A glutamate sits among the leucines and a phenylalanine on the strands of a PqqD family protein from Chloroflexota, placing a negative charge beside an oily patch. That surface was the target for a ranked series of variants of a 67-residue minibinder. Every structure and outcome here was computed, and no affinity was measured.

Target sequence: MAEKRAAKRPYPAPGYHVEELDGEILLFNMSSQKILHTNQTGALVWKLCNGERTAEEIARLLQAAYPDAAAQIGAEVPLILDSFAAEGALAWR

Starting binder: SNNFDGAPFSSNPKRVARLGRRIIARFRARIAELERTGGDPAEIADLKRRLSILLMFYAITERRIAQ

Co-folded model of the target and the binder:
Amino acid sequence: MAEKRAAKRPYPAPGYHVEELDGEILLFNMSSQKILHTNQTGALVWKLCNGERTAEEIARLLQAAYPDAAAQIGAEVPLILDSFAAEGALAWR
Amino acid sequence: SNNFDGAPFSSNPKRVARLGRRIIARFRARIAELERTGGDPAEIADLKRRLSILLMFYAITERRIAQ
């Protein structure tokens, strides 16, 4: 499952409502009544999940934008995506 | 530079509620401004729909804090 997702491109799952303020987001699922908050870091990752990029491509874009954090980004982006996926906020294509 | 934080998610409903209150306040202010100035009815309707969703989830969050 994780191995097949490495080549796939995450995008927002249907059924989530999203609101943003000051670079942070709240995601709401009407069916499950789940509420997910993420800080500015998670929001940056979320905005790149538009179905056009693999997890590796997302990490490379963020590493280019934040070179001082490159090692941390490489380690953390998959975990952030797994967290969104565990909440059902992402689908994969 | 210093904006990337590897621990992005909060399980603390008080932090969820704090952000929720700020967003609700911005929605109410924008709706009031648009109504006062004769703004686009479609934008007002969209904001009101999104506000009702926010208020529902805010109430859920406040109940979780109270427990």
């Amino acid at each position: 499952m994780a191995e097949k997702r490495a080549a796939k491109r995450p995008y927002p799952a249907p059924g989530y409502h999203v609101e943003e303020l000051d670079g942070e987001i709240l995601l709401f699922n009407m069916s499950s009544q789940k509420i997910l908050h993420t800080n500015q870091t998670g929001a940056l990752v979320w905005k790149l999940c538009n179905g056009e990029r693999t997890a590796e491509e997302i990490a490379r874009l963020l590493q280019a934008a934040y070179p001082d954090a490159a090692a941390q980004i490489g380690a953390e982006v998959p975990l952030i995506l797994d967290s969104f996926a565990a909440e059902g906020a992402l689908a994969w294509r | 530079s210093n904006n990337f934080d590897g621990a992005p998610f909060s399980s603390n409903p008080k932090r969820v509620a704090r952000l929720g209150r700020r967003i609700i306040a911005r929605f109410r202010a924008r709706i009031a401004e648009l109504e006062r100035t004769g703004g686009d009815p479609a934008e007002i309707a969209d904001l009101k729909r999104r506000l009702s969703i926010l208020l529902m989830f805010y109430a859920i969050t406040e109940r979780r804090i109270a427990q």

The binder's opening loop reached the target's helices, while its two helices lay across the strands. Each candidate was built on the current lead, initially the starting design.

The first candidate combined P8E, F9I, R22Q and R50M, and computed binding went down. In the binder's loop, Glu8 lost proline's contact with target Ile80, and Ile9 no longer reached target Thr38. On its helices, Gln22 and Met50 gave up salt bridges to target Asp22 and Glu19, respectively. Losing charge pairs may have hurt, but no replacement could be singled out.

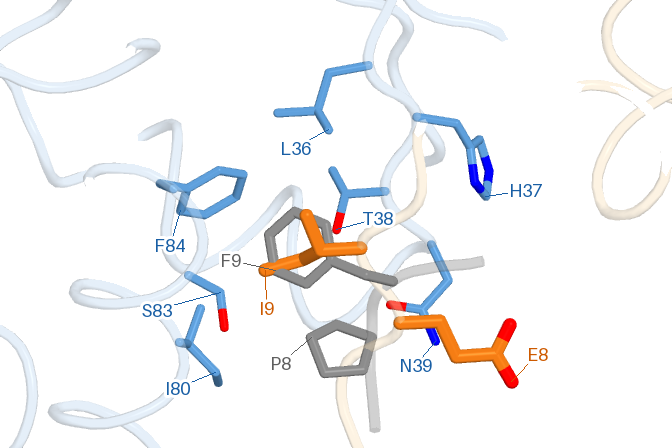
F9I and P8E, with old side chains in gray, new ones in orange, and target residues including Thr38, Asn39, Ile80 and Phe84 in blue. Dashes in these pictures mark polar contacts in a single prediction; a bond that most other predictions lack is treated as absent in the text.

F57Y, in the second helix, underperformed in silico. Binder Tyr57 kept the ring's contacts with target Phe28, Met30, Gln33 and Ile35 and added hydrogen bonds to the target backbone at Asn29 and Met30. Those bonds may not have repaid the cost of accommodating a hydroxyl and stripping it of water.

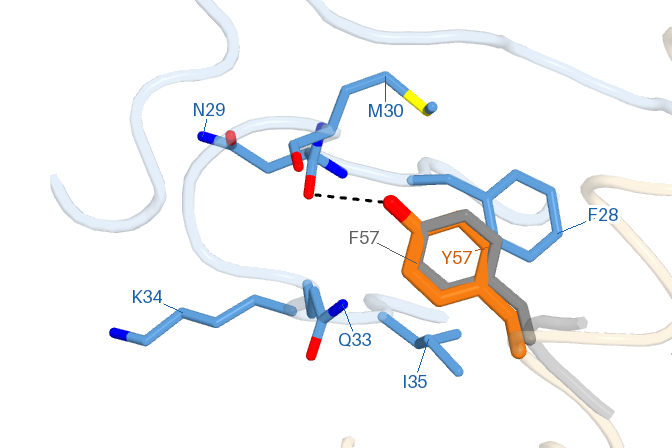
F57Y beside target Phe28, Asn29, Met30, Gln33 and Ile35.

With L19N and I53R, the modelled interaction got weaker. On the binder's first helix, Asn19 left target Leu21 and Leu26 for a hydrogen bond with His37. On the second, Arg53 hydrogen-bonded to target His17 and exchanged Met30 for Phe28. The binder also shifted, suggesting that these polar contacts were poor substitutes for the hydrophobic ones.

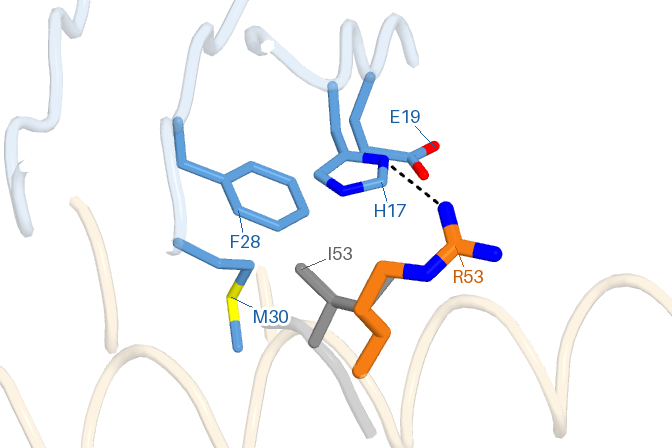
I53R near target His17, Glu19, Phe28 and Met30.

Pairing F4Y with I23R sent computed binding sharply down. Binder Phe4, in the loop, had rested against target residues including Leu62, Ile73 and Ile80, while binder Ile23, in the first helix, met target Glu19, Leu21 and Leu26. The candidate could not be placed reliably, so there were no new contacts to interpret. A charge forced against the leucines is one possible cause.

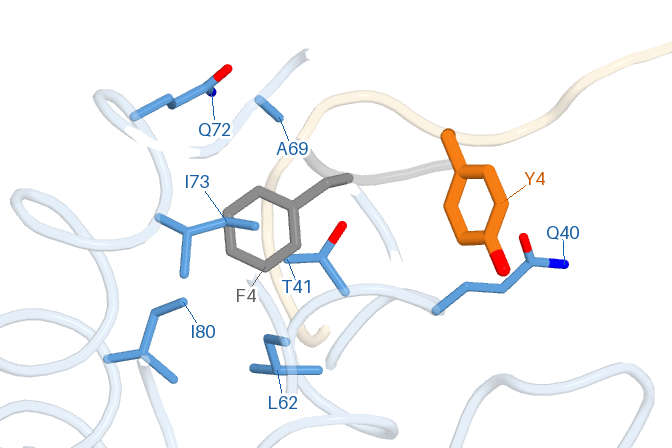
F4Y, with the variant laid onto the earlier design's pose, among target Thr41, Leu62, Ile73 and Ile80.

F57A outperformed the starting design in silico and became the current lead. Binder Ala57 still touched target Phe28 and Ile35 but let go of Met30 and Gln33. Elsewhere, binder Leu19 gained target His37, and binder Ile53 gained target Phe28. A methyl group in place of a ring may have let the helices settle better against the strands in this design.

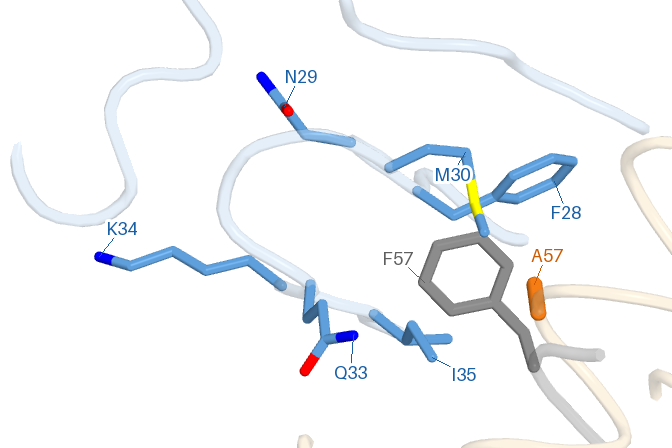
F57A beside target Phe28, Met30, Gln33 and Ile35.

Adding F9V and I53L made the modelled interaction much stronger, and both were carried forward with Ala57. Binder Val9 kept target Ser83 and Phe84 but lost Thr38, while binder Leu53 kept target His17 and lost Phe28 and Met30. Meanwhile, binder Arg15 formed a hydrogen bond with target His37, binder Val16 reached target Leu26, and binder Phe4 came away from the surface. Since the replaced residues touched less than before, the benefit plausibly lay in this wider rearrangement, though neither replacement was tested alone.

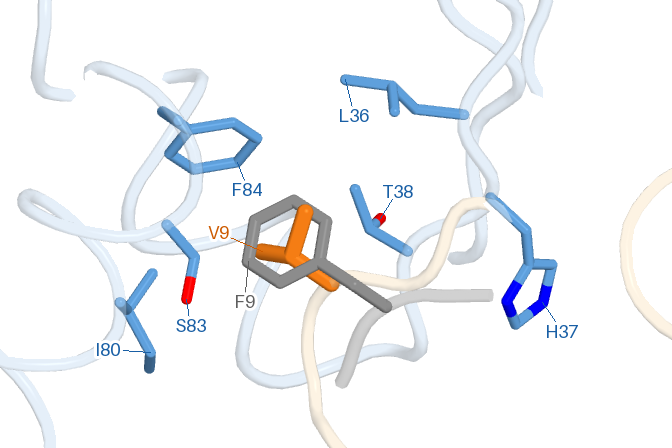
F9V near target Thr38, Ser83 and Phe84.

R26H left computed binding about where it was, so the current lead stood. Arginine and histidine at this first-helix position both leaned on target Leu21, a contact that apparently did not need a long, charged side chain.

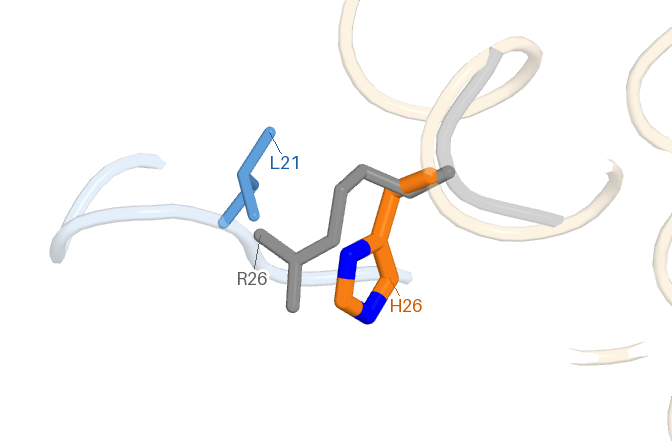
R26H next to target Leu21.

F4D made no appreciable difference in silico and was not kept. By now binder Phe4 had no lasting contact with the target, and aspartate found none either. Even a drastic chemical change can pass unnoticed away from the interface.

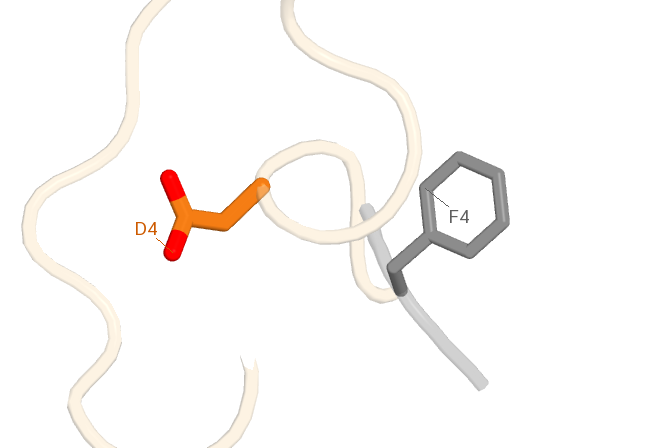
F4D, with the old binder laid onto the new pose and no target residue close enough to draw.

A candidate carrying P8L, V16H, R26M and F27T underperformed the current lead in silico. Binder Leu8 added backbone hydrogen bonds but lost target Ile80. Along the binder's first helix, His16 kept target Ile35 while losing Leu26 and Leu36; binder Met26 stayed on target Leu21; and binder Thr27 fell short of target Glu19. Thinner hydrophobic coverage is a reasonable explanation, although the blame cannot be divided.

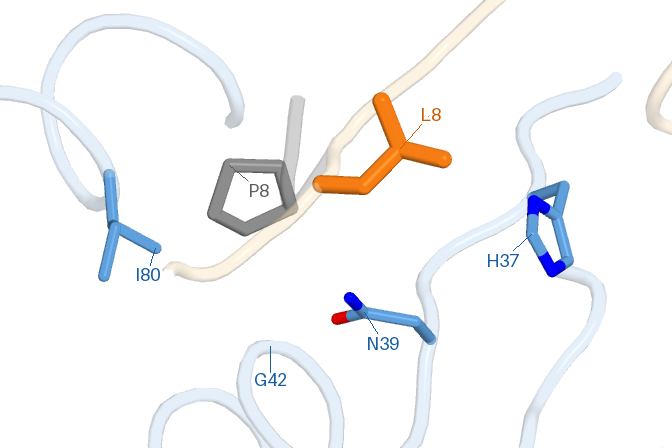
P8L near target His37, Asn39, Gly42 and Ile80.

Under P8L, V9Y, S10Q and R22K, the modelled interaction became far weaker. In the binder's loop, Leu8 lost both the backbone hydrogen bond to target Asn39 and the contact with Ile80. Binder Tyr9 spread onto target Leu36, Thr38 and Glu87, binder Gln10 preserved a backbone bond to target His37, and binder Lys22 lacked the salt bridge to target Asp22. The bulkier loop may have seated poorly despite tyrosine's longer reach.

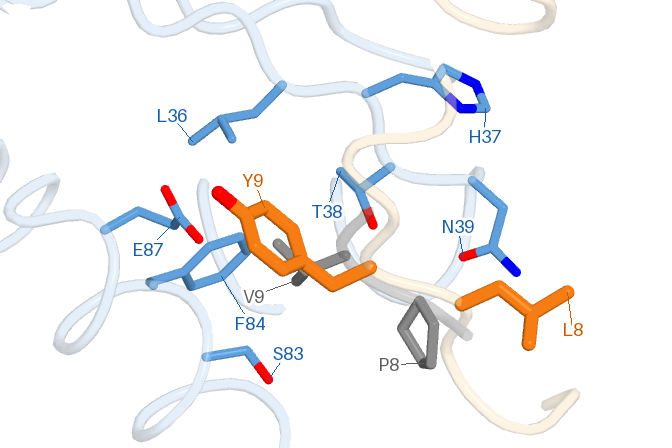
V9Y and P8L with target Leu36, Thr38, Asn39, Phe84 and Glu87.

S11T performed on a par with the current lead in silico and was set aside. In the binder's loop, Ser11 had only grazed target Ile35, Leu36 and Glu87. Threonine, with its extra methyl group, rested against that glutamate, apparently too small a change to matter.

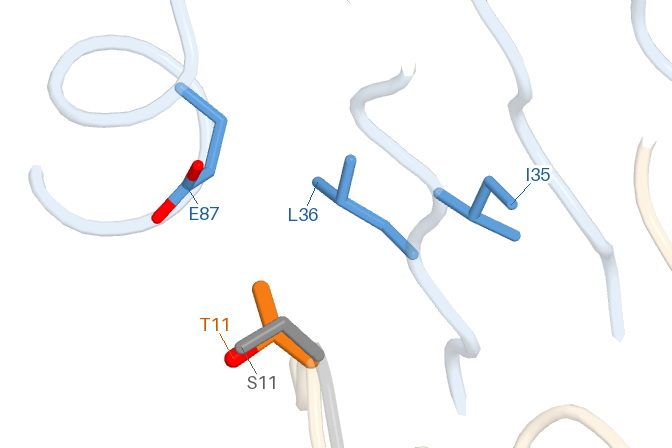
S11T beside target Ile35, Leu36 and Glu87.

With L19S alone, computed binding fell steeply. Binder Leu19 had spanned target Leu21, Glu24, Ile25, Leu26 and His37, whereas serine reached only the histidine. Binder Val16 and Ile60 also lost their respective contacts with target Leu26 and Ile35. A small polar side chain probably left this largely hydrophobic patch uncovered, consistent with the earlier candidate containing L19N.

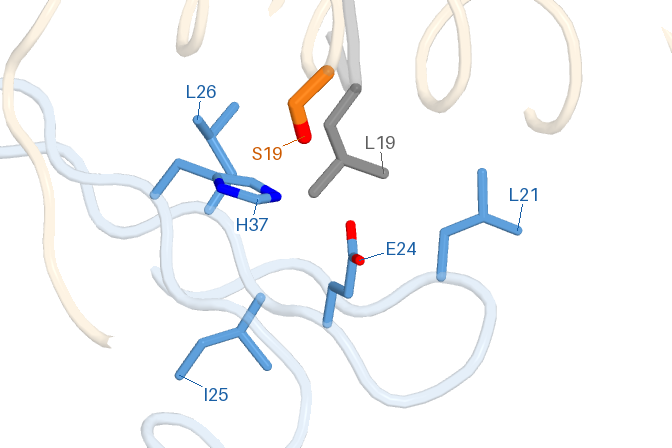
L19S against target Leu21, Glu24, Ile25, Leu26 and His37.

After R22K, the modelled interaction was essentially unchanged, and the current lead kept its arginine. Binder Lys22 still touched target Leu21 but made no salt bridge to Asp22. That bridge therefore seemed dispensable, pointing to the loop replacements as the likelier trouble when R22K accompanied them.

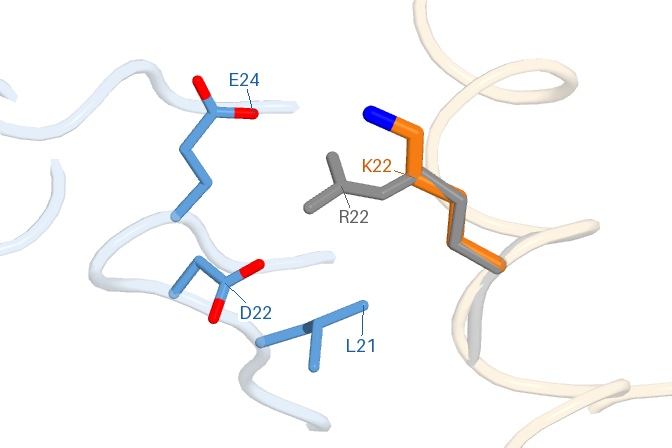
R22K near target Leu21, Asp22 and Glu24.

Together, I23L and A57F held computed binding level, and neither was adopted. Binder Leu23 met target Glu19, Leu21 and Leu26 just as isoleucine had. Binder Phe57 extended beyond target Phe28 and Ile35 to Asn29, Met30 and Gln33, with no net benefit. Alanine's earlier advantage may have depended on the surrounding sequence, or I23L may have offset a cost.

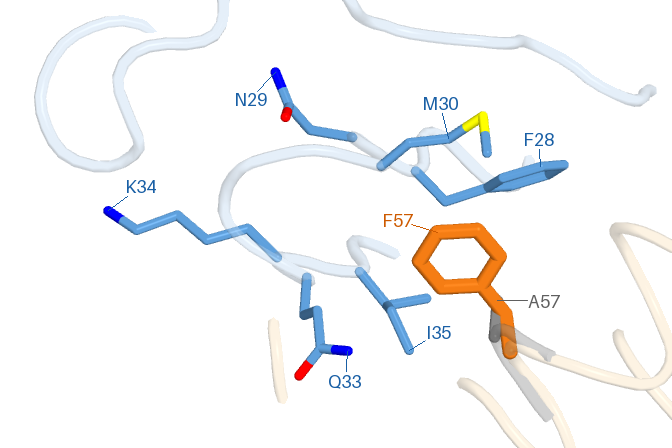
A57F beside target Phe28, Asn29, Met30, Gln33 and Ile35.

S11T, L19F, R26H and Y58D raised computed binding, and all four entered the current lead. Binder Phe19 covered the same target residues as leucine, from Leu21 to His37, with a broader, aromatic surface. Binder Thr11 touched target Glu87, binder His26 stayed on target Leu21, and position 58 of the second helix made no stable contact before or after. Because S11T and R26H had each been neutral, a fuller fit by Phe19 is an appealing explanation, but Y58D or the combination could also be responsible.

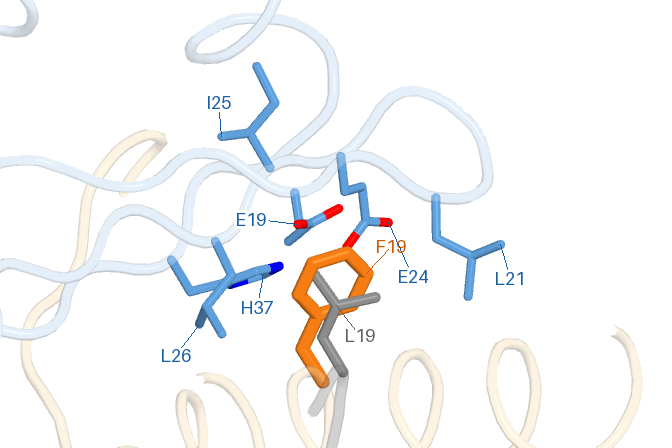
L19F against target Leu21, Glu24, Ile25, Leu26 and His37.

M56E roughly matched the current lead in silico and was not retained. Both side chains at this second-helix position lay against target Met30, so glutamate's carbon stem may have been an adequate stand-in for methionine.

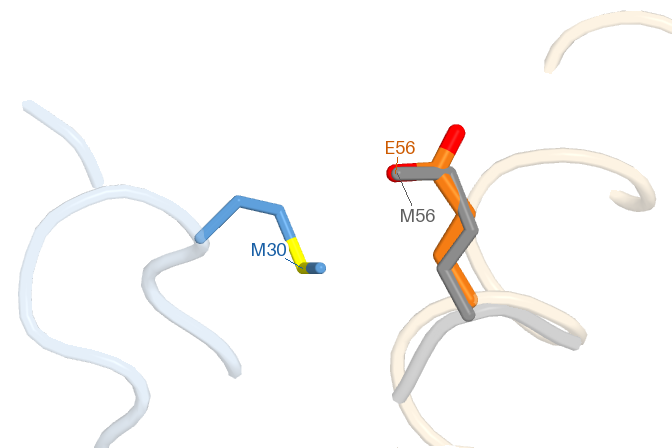
M56E next to target Met30.

The combination of I23W, F27K, L53E and R63Q weakened the modelled interaction. Binder Trp23 spread onto target Glu20, Glu24 and Ile25, while its neighbour Phe19 lost target Leu21 and Glu24. Binder Lys27 formed a salt bridge with target Glu19, binder Glu53 hydrogen-bonded to target His17 but lost Phe28, and binder position 63 remained off the interface. Tryptophan may have crowded Phe19, and the new polar bonds may not have made up for lost packing.

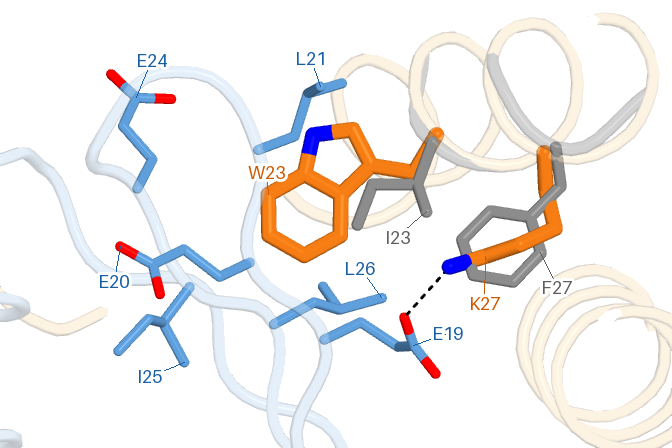
I23W and F27K near target Glu19, Leu21, Glu24 and Leu26.

The best design overall was thus the one carrying F9V, S11T, L19F, R26H, I53L, F57A and Y58D. It far outperformed the start in silico, and its interface was predicted with confidence.

Final binder: SNNFDGAPVSTNPKRVARFGRRIIAHFRARIAELERTGGDPAEIADLKRRLSLLLMADAITERRIAQ

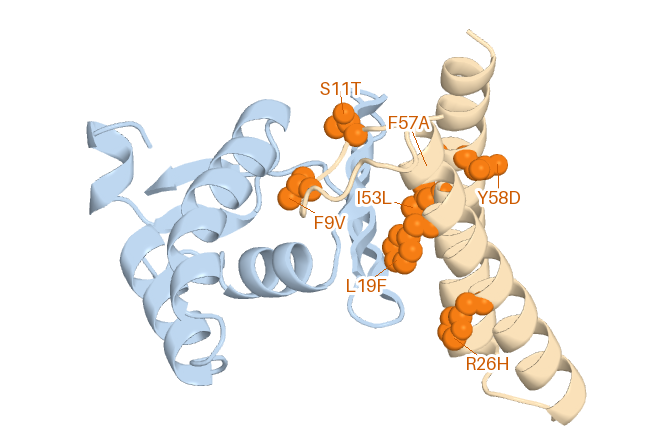
The whole final complex, with the target in pale blue, the binder in pale orange and side chains that differ from the start as orange spheres.

For this target, the predictions favored a hydrophobic first-helix face over target Leu21, Leu26 and Ile35. The clearest preference was for a large nonpolar residue at binder position 19, leucine or phenylalanine, flanked by Val16 and isoleucine or leucine at 23. In the binder's loop, they favored Pro8 and a compact Val9 against target Ile80 and Phe84, with backbone hydrogen bonds to target Asn39 and His37. On the second helix, they favored Leu53 near target Phe28, and alanine sufficed at 57. Binder Arg15 and Arg50 supplied polar partners for target His37 and Glu19, though their roles, like the preferences at 8, 9, 16, 23 and 53, were never isolated.

Binder positions 11, 22, 26 and 56 tolerated the single replacements tried, as did position 4 once it had left the surface. The predictions argued against a small polar residue at 19 and tyrosine at 57, and disfavored combinations that removed Pro8, put arginine or tryptophan at 23, or placed a charge at 53. Extra hydrogen bonds and salt bridges did not rescue computed binding in candidates that gave up this hydrophobic fit.